# Mutations at the interface between a nanobody and a Bradyrhizobium chemotaxis protein

The target was a chemotaxis protein from Bradyrhizobium.

Target sequence: MMSKFFVAGTFALASMPAVIAQQQYGNAIEARAMLERVVAGIEADPGETISQINKGDPKFSDRDLYPTCAGPDGKMVANPNPARLGIVQKDSKDASGKPYGEELARAQEGVVTEVSFLSPRPGADKTPVQKTAFVTKISGYICLVGYAP

Starting nanobody sequence, numbered sequentially: QVQLVESGGGLVQAGGSLRLSCAASERIENFWFMGWFRQAPGKEREFVAAISTRGGFTDYADSVKGRFTISRDNNKNTISLQMNSLKPEDTAVYYCAASDDFFWSPSVNLFDHWGQGTQVTVSS

Predicted complex (target, then binder):
């Protein structure tokens, strides 16, 4: 029994602090934390925050997590895909036709809500899954960070 | 390299009908959306109609709602645009387009692949 107990101490060798690989995709906690960084940035300096998002600054780019924002005129001003800049955010739909852009437009100052839509996961498999975004309004900007559960 | 080839354009009298077709060089399921845009002389290219390559989503510009119908045939790698009750204001070059973006917006910027266009002329 002692050798089985000290061979279970082989667990202690396997329990050497291993660098655990960060998960491939961002989760809800990380997405919400990124949105809080966006809120703080927009409150301090909207122009700089938008520039950082569009340049892929590490504060606003983490694996598959990124923010998007529409300005007070309802047009997208922040998105890492430059093709999306200037699009009217409230008109956005997913491939199923869900008008999630209209749901985003209902955001209220300082209130975080969730909006869901279909999206493929990052990678080769294009099968859509339910994506959830935390959305809020800050100084007239509507910003969101989405994650795929 | 994706190729999109339009056909079915021509001259028609006001109130008439035309059917445009667009053949893709690969399976249309490789895109999320396909659609039609048009450009009249001296104007910018404008959205006409779009269809998802999977499922039943369609969208139309307000100016064509109720007159135009977009459809797809995935087995033939084609989309079509049935144009009824044509008006002189519908005169334009019609372009087939395809988008790799999952999220729909009627913006030219989101379409990655374009055909060479087919002329539609509606005489009064």
């Amino acid at each position: 029994m002692m050798s089985k107990f000290f061979v279970a101490g082989t667990f202690a060798l396997a329990s050497m602090p291993a660098v655990i690989a960060q998960q491939q995709y961002g989760n809800a906690i990380e997405a919400r934390a990124m949105l809080e960084r966006v809120v703080a940035g927009i409150e301090a300096d909207p122009g700089e925050t938008i520039s950082q998002i569009n340049k892929g600054d590490p504060k606003f780019s983490d694996r598959d997590l990124y923010p998007t924002c529409a300005g007070p005129d309802g047009k997208m001003v922040a998105n890492p895909n430059p093709a999306r800049l200037g699009i009217v955010q409230k008109d956005s739909k997913d491939a199923s036709g869900k008008p999630y852009g209209e749901e985003l437009a209902r955001a209220q100052e300082g209130v975080v809500t969730e909006v869901s839509f279909l999206s493929p996961r990052p990678g080769a498999d294009k099968t859509p899954v339910q994506k959830t975004a935390f959305v809020t309004k800050i100084s007239g900007y509507i910003c969101l960070v989405g994650y795929a559960p | 390299q994706v190729q999109l080839v339009e056909s079915g354009g021509g001259l028609v009298q006001a109130g008439g009908s035309l059917r445009l077709s667009c053949a893709a060089s690969e399976r249309i399921e490789n895109f999320w959306f396909m659609g039609w845009f048009r450009q009249a002389p001296g104007k910018e290219r404008e959205f006409v109609a779009a269809i998802s390559t999977r499922g039943g989503f369609t969208d139309y510009a307000d100016s064509v709602k109720g007159r135009f119908t977009i459809s797809r045939d995935n087995n033939k790698n084609t989309i079509s645009l049935q144009m009824n009750s044509l008006k002189p204001e519908d005169t334009a070059v019609y372009y087939c387009a395809a988008s790799d973006d999952f999220f729909w917006s009627p913006s030219v910027n989101l379409f990655d692949h374009w055909g060479q266009g087919t002329q539609v002329t509606v005489s009064s």

All structures and mutational effects described here were obtained by computation, and none was measured experimentally.

## F33M+S107L

The first design combined F33M in CDR1 with S107L in CDR3 and ranked far worse than the starting nanobody, which remained the current lead. Binder Phe33 had rested against target Ala95, and binder Ser107 against target Ile87. The double mutant could not be placed reliably on the target, so its contacts were unknown, and neither mutation could be blamed individually.

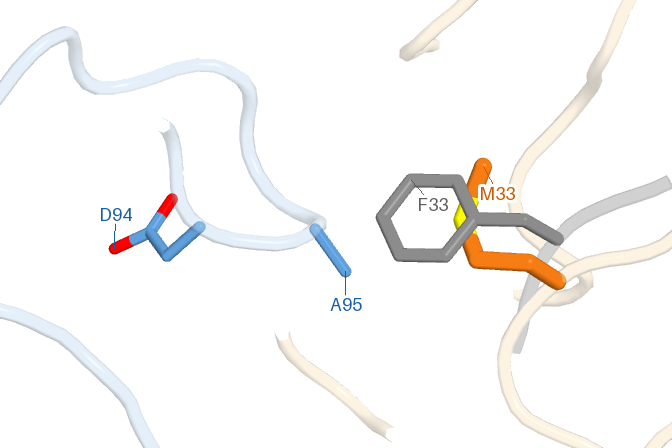
The F33M site, with the old side chain in gray, the new one in orange, and target Asp94 and Ala95 in blue. Dashes in these pictures mark polar contacts in a single prediction; only those that persist from model to model count as bonds in the text.

## L110A

With L110A in CDR3, the nanobody ranked worse than the current lead. Binder Leu110 had packed against target Ala83, Arg84 and Ile87, where a helix meets a loop, whereas alanine only grazed Ile87. The methyl group was probably too short to cover this patch, and a new contact between binder Trp32 and target Ala95 did not make up the difference.

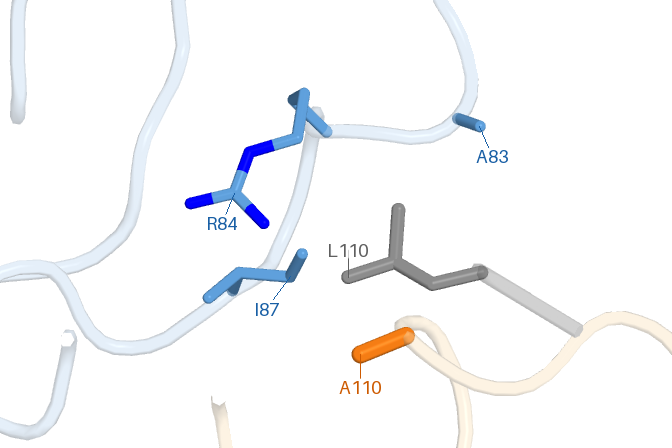
L110A beside target Ala83, Arg84 and Ile87.

## F103L

The CDR3 mutation F103L left the ranking about the same and was not adopted. Binder Phe103 had lain among target Arg84, Asp94, Tyr100, Phe117 and Ser119. Leucine kept these contacts apart from Ser119 and added a hydrogen bond from its backbone to Arg84. The site therefore appeared to accept a smaller hydrophobic side chain in place of an aromatic ring.

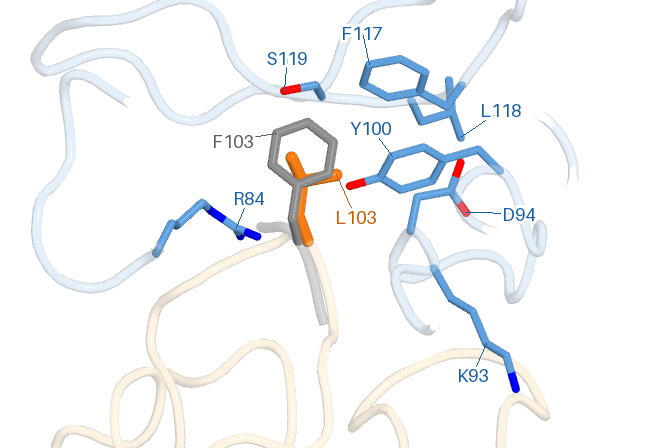
F103L among target Arg84, Asp94, Tyr100, Phe117 and Ser119.

## S52K+L110A

Pairing S52K in CDR2 with L110A gave a design that ranked far worse than the current lead. Binder Ser52 had only brushed target Ala95, while Leu110 had covered target Ala83, Arg84 and Ile87, and no dependable complex was predicted once both were replaced. Since L110A alone had cost less, the long, charged lysine probably added a penalty of its own.

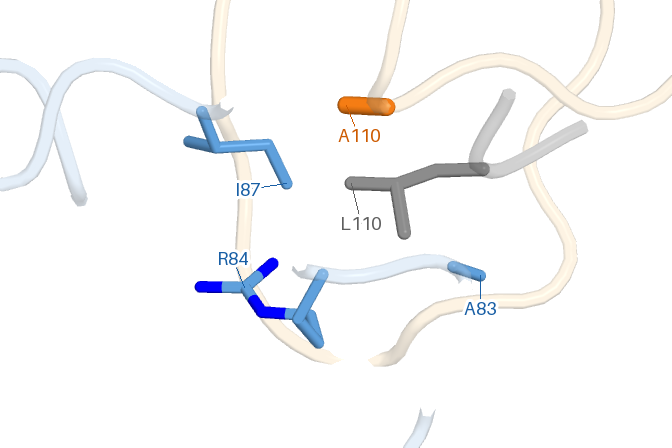
The L110A site of S52K+L110A, with target Ala83, Arg84 and Ile87.

## F33S

F33S ranked worse than the current lead. Unlike the phenyl ring, which had packed against target Ala95, the small polar serine made no consistent contact with the target. Elsewhere, binder Phe57 exchanged target Lys93 for Ala95, binder Phe103 lost target Asp94, and binder Leu110 lost target Ala83. These scattered changes suggested that Phe33 also helped to seat the neighbouring binder loops.

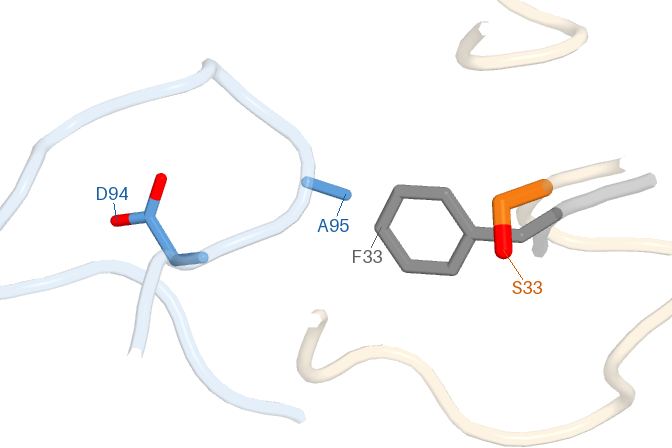
F33S next to target Asp94 and Ala95.

## W104D

A far worse ranking followed from W104D in CDR3. In the current lead, binder Trp104 packed against target Lys93, and their backbones shared a hydrogen bond. Aspartate might seem a natural partner for lysine, but the mutant had no trustworthy placement on the target. A broad ring lying along the hydrocarbon part of the lysine may have mattered more than an opposite charge.

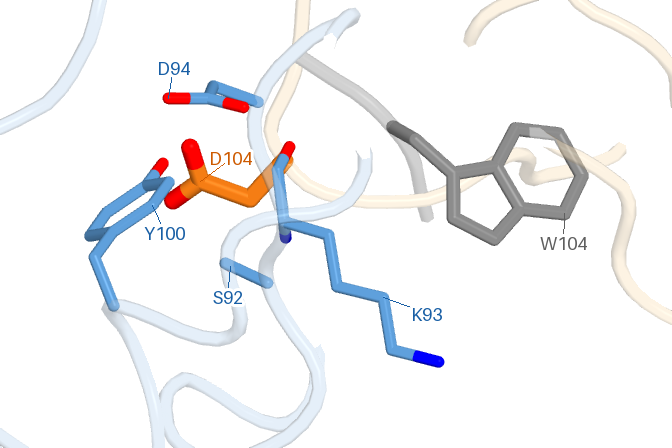
W104D laid onto the earlier design's pose, with target Ser92, Lys93, Asp94 and Tyr100.

## S107D

The S107D design ranked roughly level with the current lead and did not replace it. Aspartate touched target Ile87 as serine had, although contacts were lost between binder Trp32 and target Lys126 and between binder Ser105 and target Ile87. The carboxylate formed no salt bridge, and it may have been tolerated because it could remain exposed to solvent.

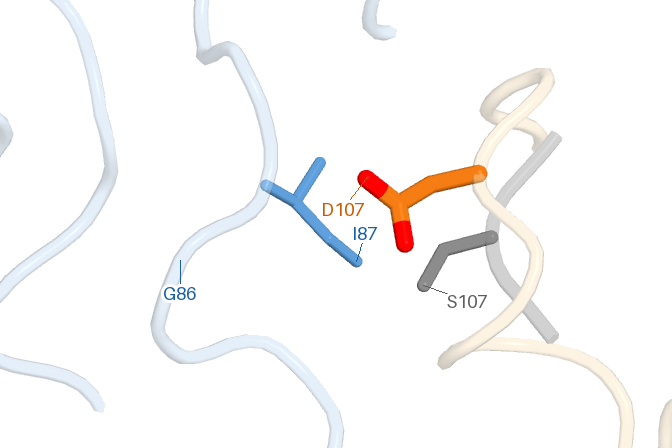
S107D alongside target Gly86 and Ile87.

## W104Y+S105N

The adjacent CDR3 mutations W104Y+S105N ranked far better than the starting nanobody, and this design became the current lead. Binder Tyr104 preserved both the packing and the backbone hydrogen bond that tryptophan had made with target Lys93. Binder Asn105 still touched target Ile87, but also formed hydrogen bonds to target Ser92 and the backbone of Val88. Binder Phe103 meanwhile lost its contact with target Asp94.

An asparagine amide reaches farther than a serine hydroxyl and offers separate donor and acceptor groups, which plausibly suited this target loop. Neither mutation was tested alone, however, so the gain belonged to the pair.

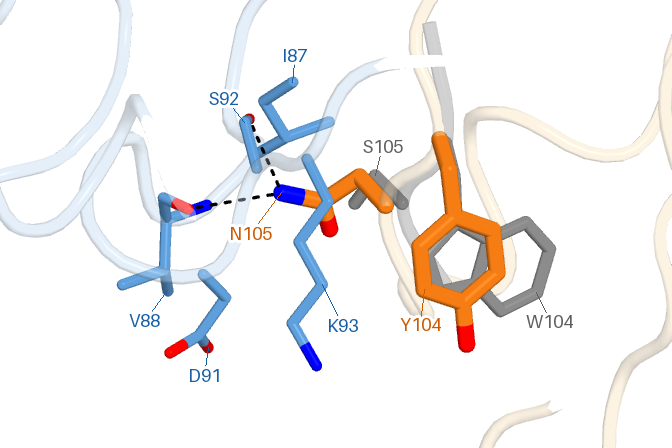
W104Y+S105N with target Ile87, Val88, Asp91, Ser92 and Lys93.

## S52R

Introduced into the current lead, S52R ranked far worse. The binder's serine had made only a glancing contact with target Ala95, and with arginine there was no convincing model of the complex. Together with the earlier lysine design, this suggested that position 52 had little room for a long, positively charged side chain, although size and charge could not be separated.

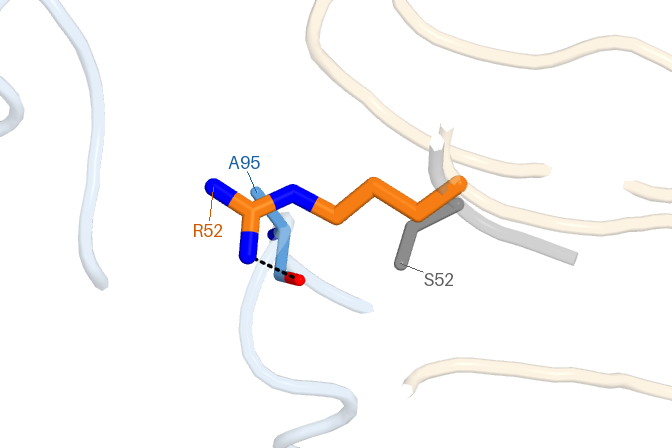
S52R near target Ala95.

## F103L in the W104Y+S105N background

On this occasion F103L ranked better, and it was carried forward in the current lead. Binder Phe103 had contacted target Arg84, Tyr100, Phe117 and Ser119. Leucine retained Tyr100 and Phe117, gave up Ser119, and replaced the packing against Arg84 with a hydrogen bond from its own backbone. It also recovered the contact with target Asp94 that had disappeared with W104Y+S105N, which may explain why a previously neutral mutation now helped.

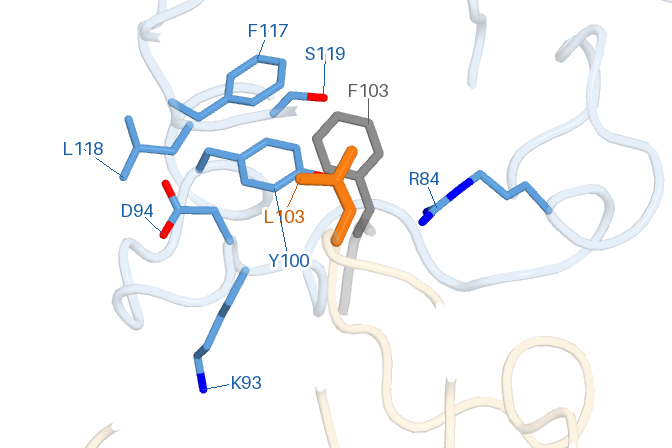
F103L in the W104Y+S105N background, with target Arg84, Asp94, Tyr100, Phe117 and Ser119.

## L103I+S107R

The combination L103I+S107R ranked worse than the current lead. Binder Ile103 packed only against target Arg84, without leucine's backbone hydrogen bond or its contacts with target Asp94, Tyr100 and Phe117. Binder Arg107 touched target Ile87, as serine had. In addition, binder Phe102 lost target Ala95, Leu118 and Pro128, while binder Trp32 gained target Pro120 and Pro128. Isoleucine branches closer to the backbone than leucine and may have fitted the site poorly, but a contribution from the arginine could not be excluded.

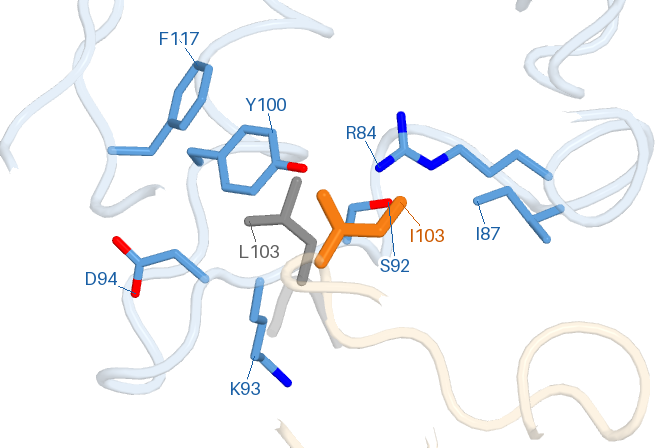
The L103I site, with target Arg84, Asp94, Tyr100 and Phe117.

## Y104H+L110P

Against the current lead, Y104H+L110P ranked far worse. Binder Tyr104 had engaged target Lys93, and binder Leu110 had covered target Ala83, Arg84 and Ile87, but the mutant's position was too uncertain for contacts to be assigned. Histidine offers a smaller, more polar ring, while proline constrains the backbone and lacks leucine's reach. Either mutation, or both, could have been responsible.

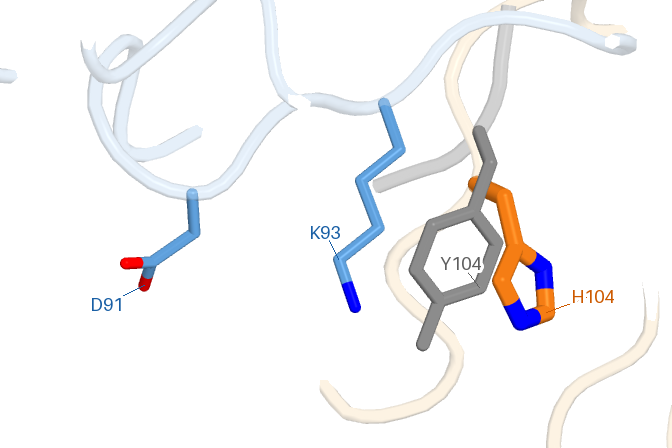
The Y104H site, with target Asp91 and Lys93.

## Y104D

The single mutation Y104D ranked far worse than the current lead. Tyrosine had packed against target Lys93 and shared a backbone hydrogen bond with it, whereas aspartate again yielded no reliable complex. Although aspartate has the same backbone groups available, it had now failed in two backgrounds, suggesting that this position depended on aromatic packing or could not accommodate a negative charge.

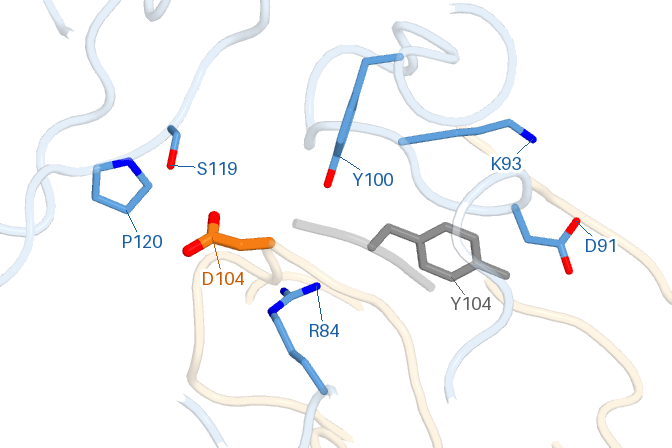
Y104D superimposed on the earlier design's pose, with target residues including Asp91, Lys93 and Tyr100.

## F102G

F102G in CDR3 ranked better and became the current lead. Binder Phe102 had packed against target Asp94, Ala95, Leu118, Ser119, Pro120 and Pro128, with a hydrogen bond between its backbone and that of Ala95. Glycine gave up all of these and instead formed a backbone-to-backbone hydrogen bond with target Lys126, while binder Trp32 gained contacts with target Thr127 and Pro128.

The contacts alone did not readily explain a gain after so much packing was removed. Glycine permits backbone conformations that other residues disfavor, and it may have let CDR3 and Trp32 settle more comfortably against this target loop.

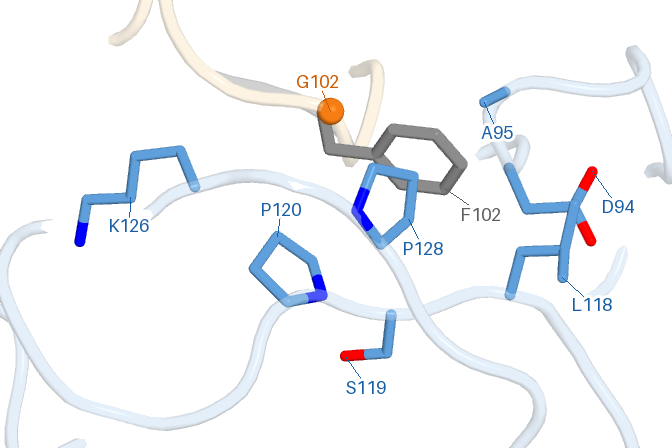
F102G with target Ala95, Leu118, Pro120, Lys126 and Pro128.

## L103W

The design carrying L103W ranked far worse, leaving the current lead unchanged. Binder Leu103 had packed against target Arg84, Asp94, Tyr100, Phe117 and Pro120. Tryptophan kept Arg84 and Pro120, reached target Met76, Ile87 and Ser92, and formed a hydrogen bond to Tyr100. However, it lost Asp94, Phe117 and the backbone hydrogen bond to Arg84, and binder Leu110 also lost contact with Arg84. The indole was probably too bulky to sit where leucine had, despite its new contacts.

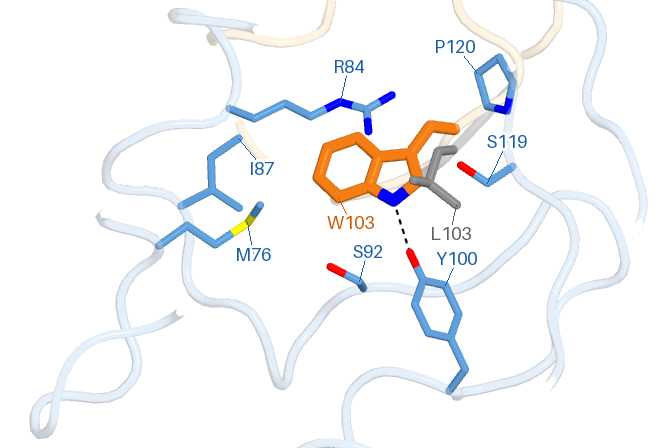
L103W among target Met76, Arg84, Ile87, Ser92, Tyr100 and Pro120.

## F102G+F103L+W104Y+S105N and the target's preferences

The best design overall carried F102G+F103L+W104Y+S105N. It ranked far better than the starting nanobody, and its interface was predicted with confidence.

Final sequence: QVQLVESGGGLVQAGGSLRLSCAASERIENFWFMGWFRQAPGKEREFVAAISTRGGFTDYADSVKGRFTISRDNNKNTISLQMNSLKPEDTAVYYCAASDDGLYNPSVNLFDHWGQGTQVTVSS

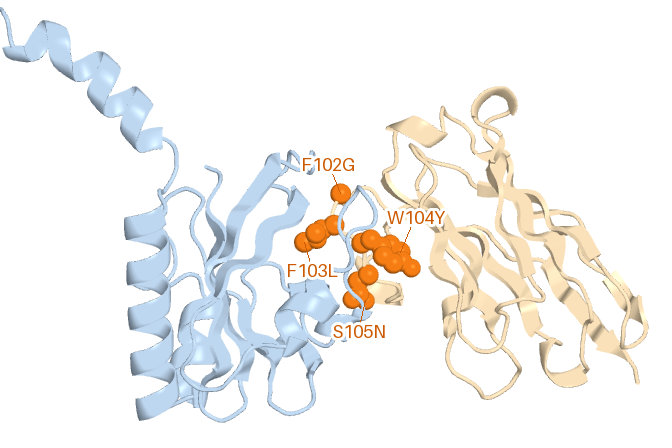
The whole final complex, with the target in pale blue, the binder in pale orange and the side chains that differ from the start as orange spheres.

The predictions favored an interface carried mainly by CDR3. They preferred glycine at binder position 102, paired with the backbone of target Lys126, and a medium-sized hydrophobic leucine at 103, against target Arg84, Tyr100 and Phe117. They also favored an aromatic tyrosine at 104 on target Lys93, together with a hydrogen-bonding asparagine at 105 beside target Val88 and Ser92. At 110, leucine provided the reach to cover target Ala83, Arg84 and Ile87.

Around this core, binder Trp32 packed against target Ala95, Thr127 and Pro128, and binder Phe57 against target Lys93 and Gly97. Binder Asp59 and Asp101 formed salt bridges with target Lys93 and Arg84, respectively, although none of these supporting positions was varied.

The predictions disfavored aspartate at binder position 104, tryptophan at 103, arginine at 52, and the shortening of Phe33 to serine or Leu110 to alanine. Met33, Lys52, Ile103, His104, Leu107, Arg107 and Pro110 appeared only in double mutants that ranked worse or far worse, so the case for avoiding each of them was less certain.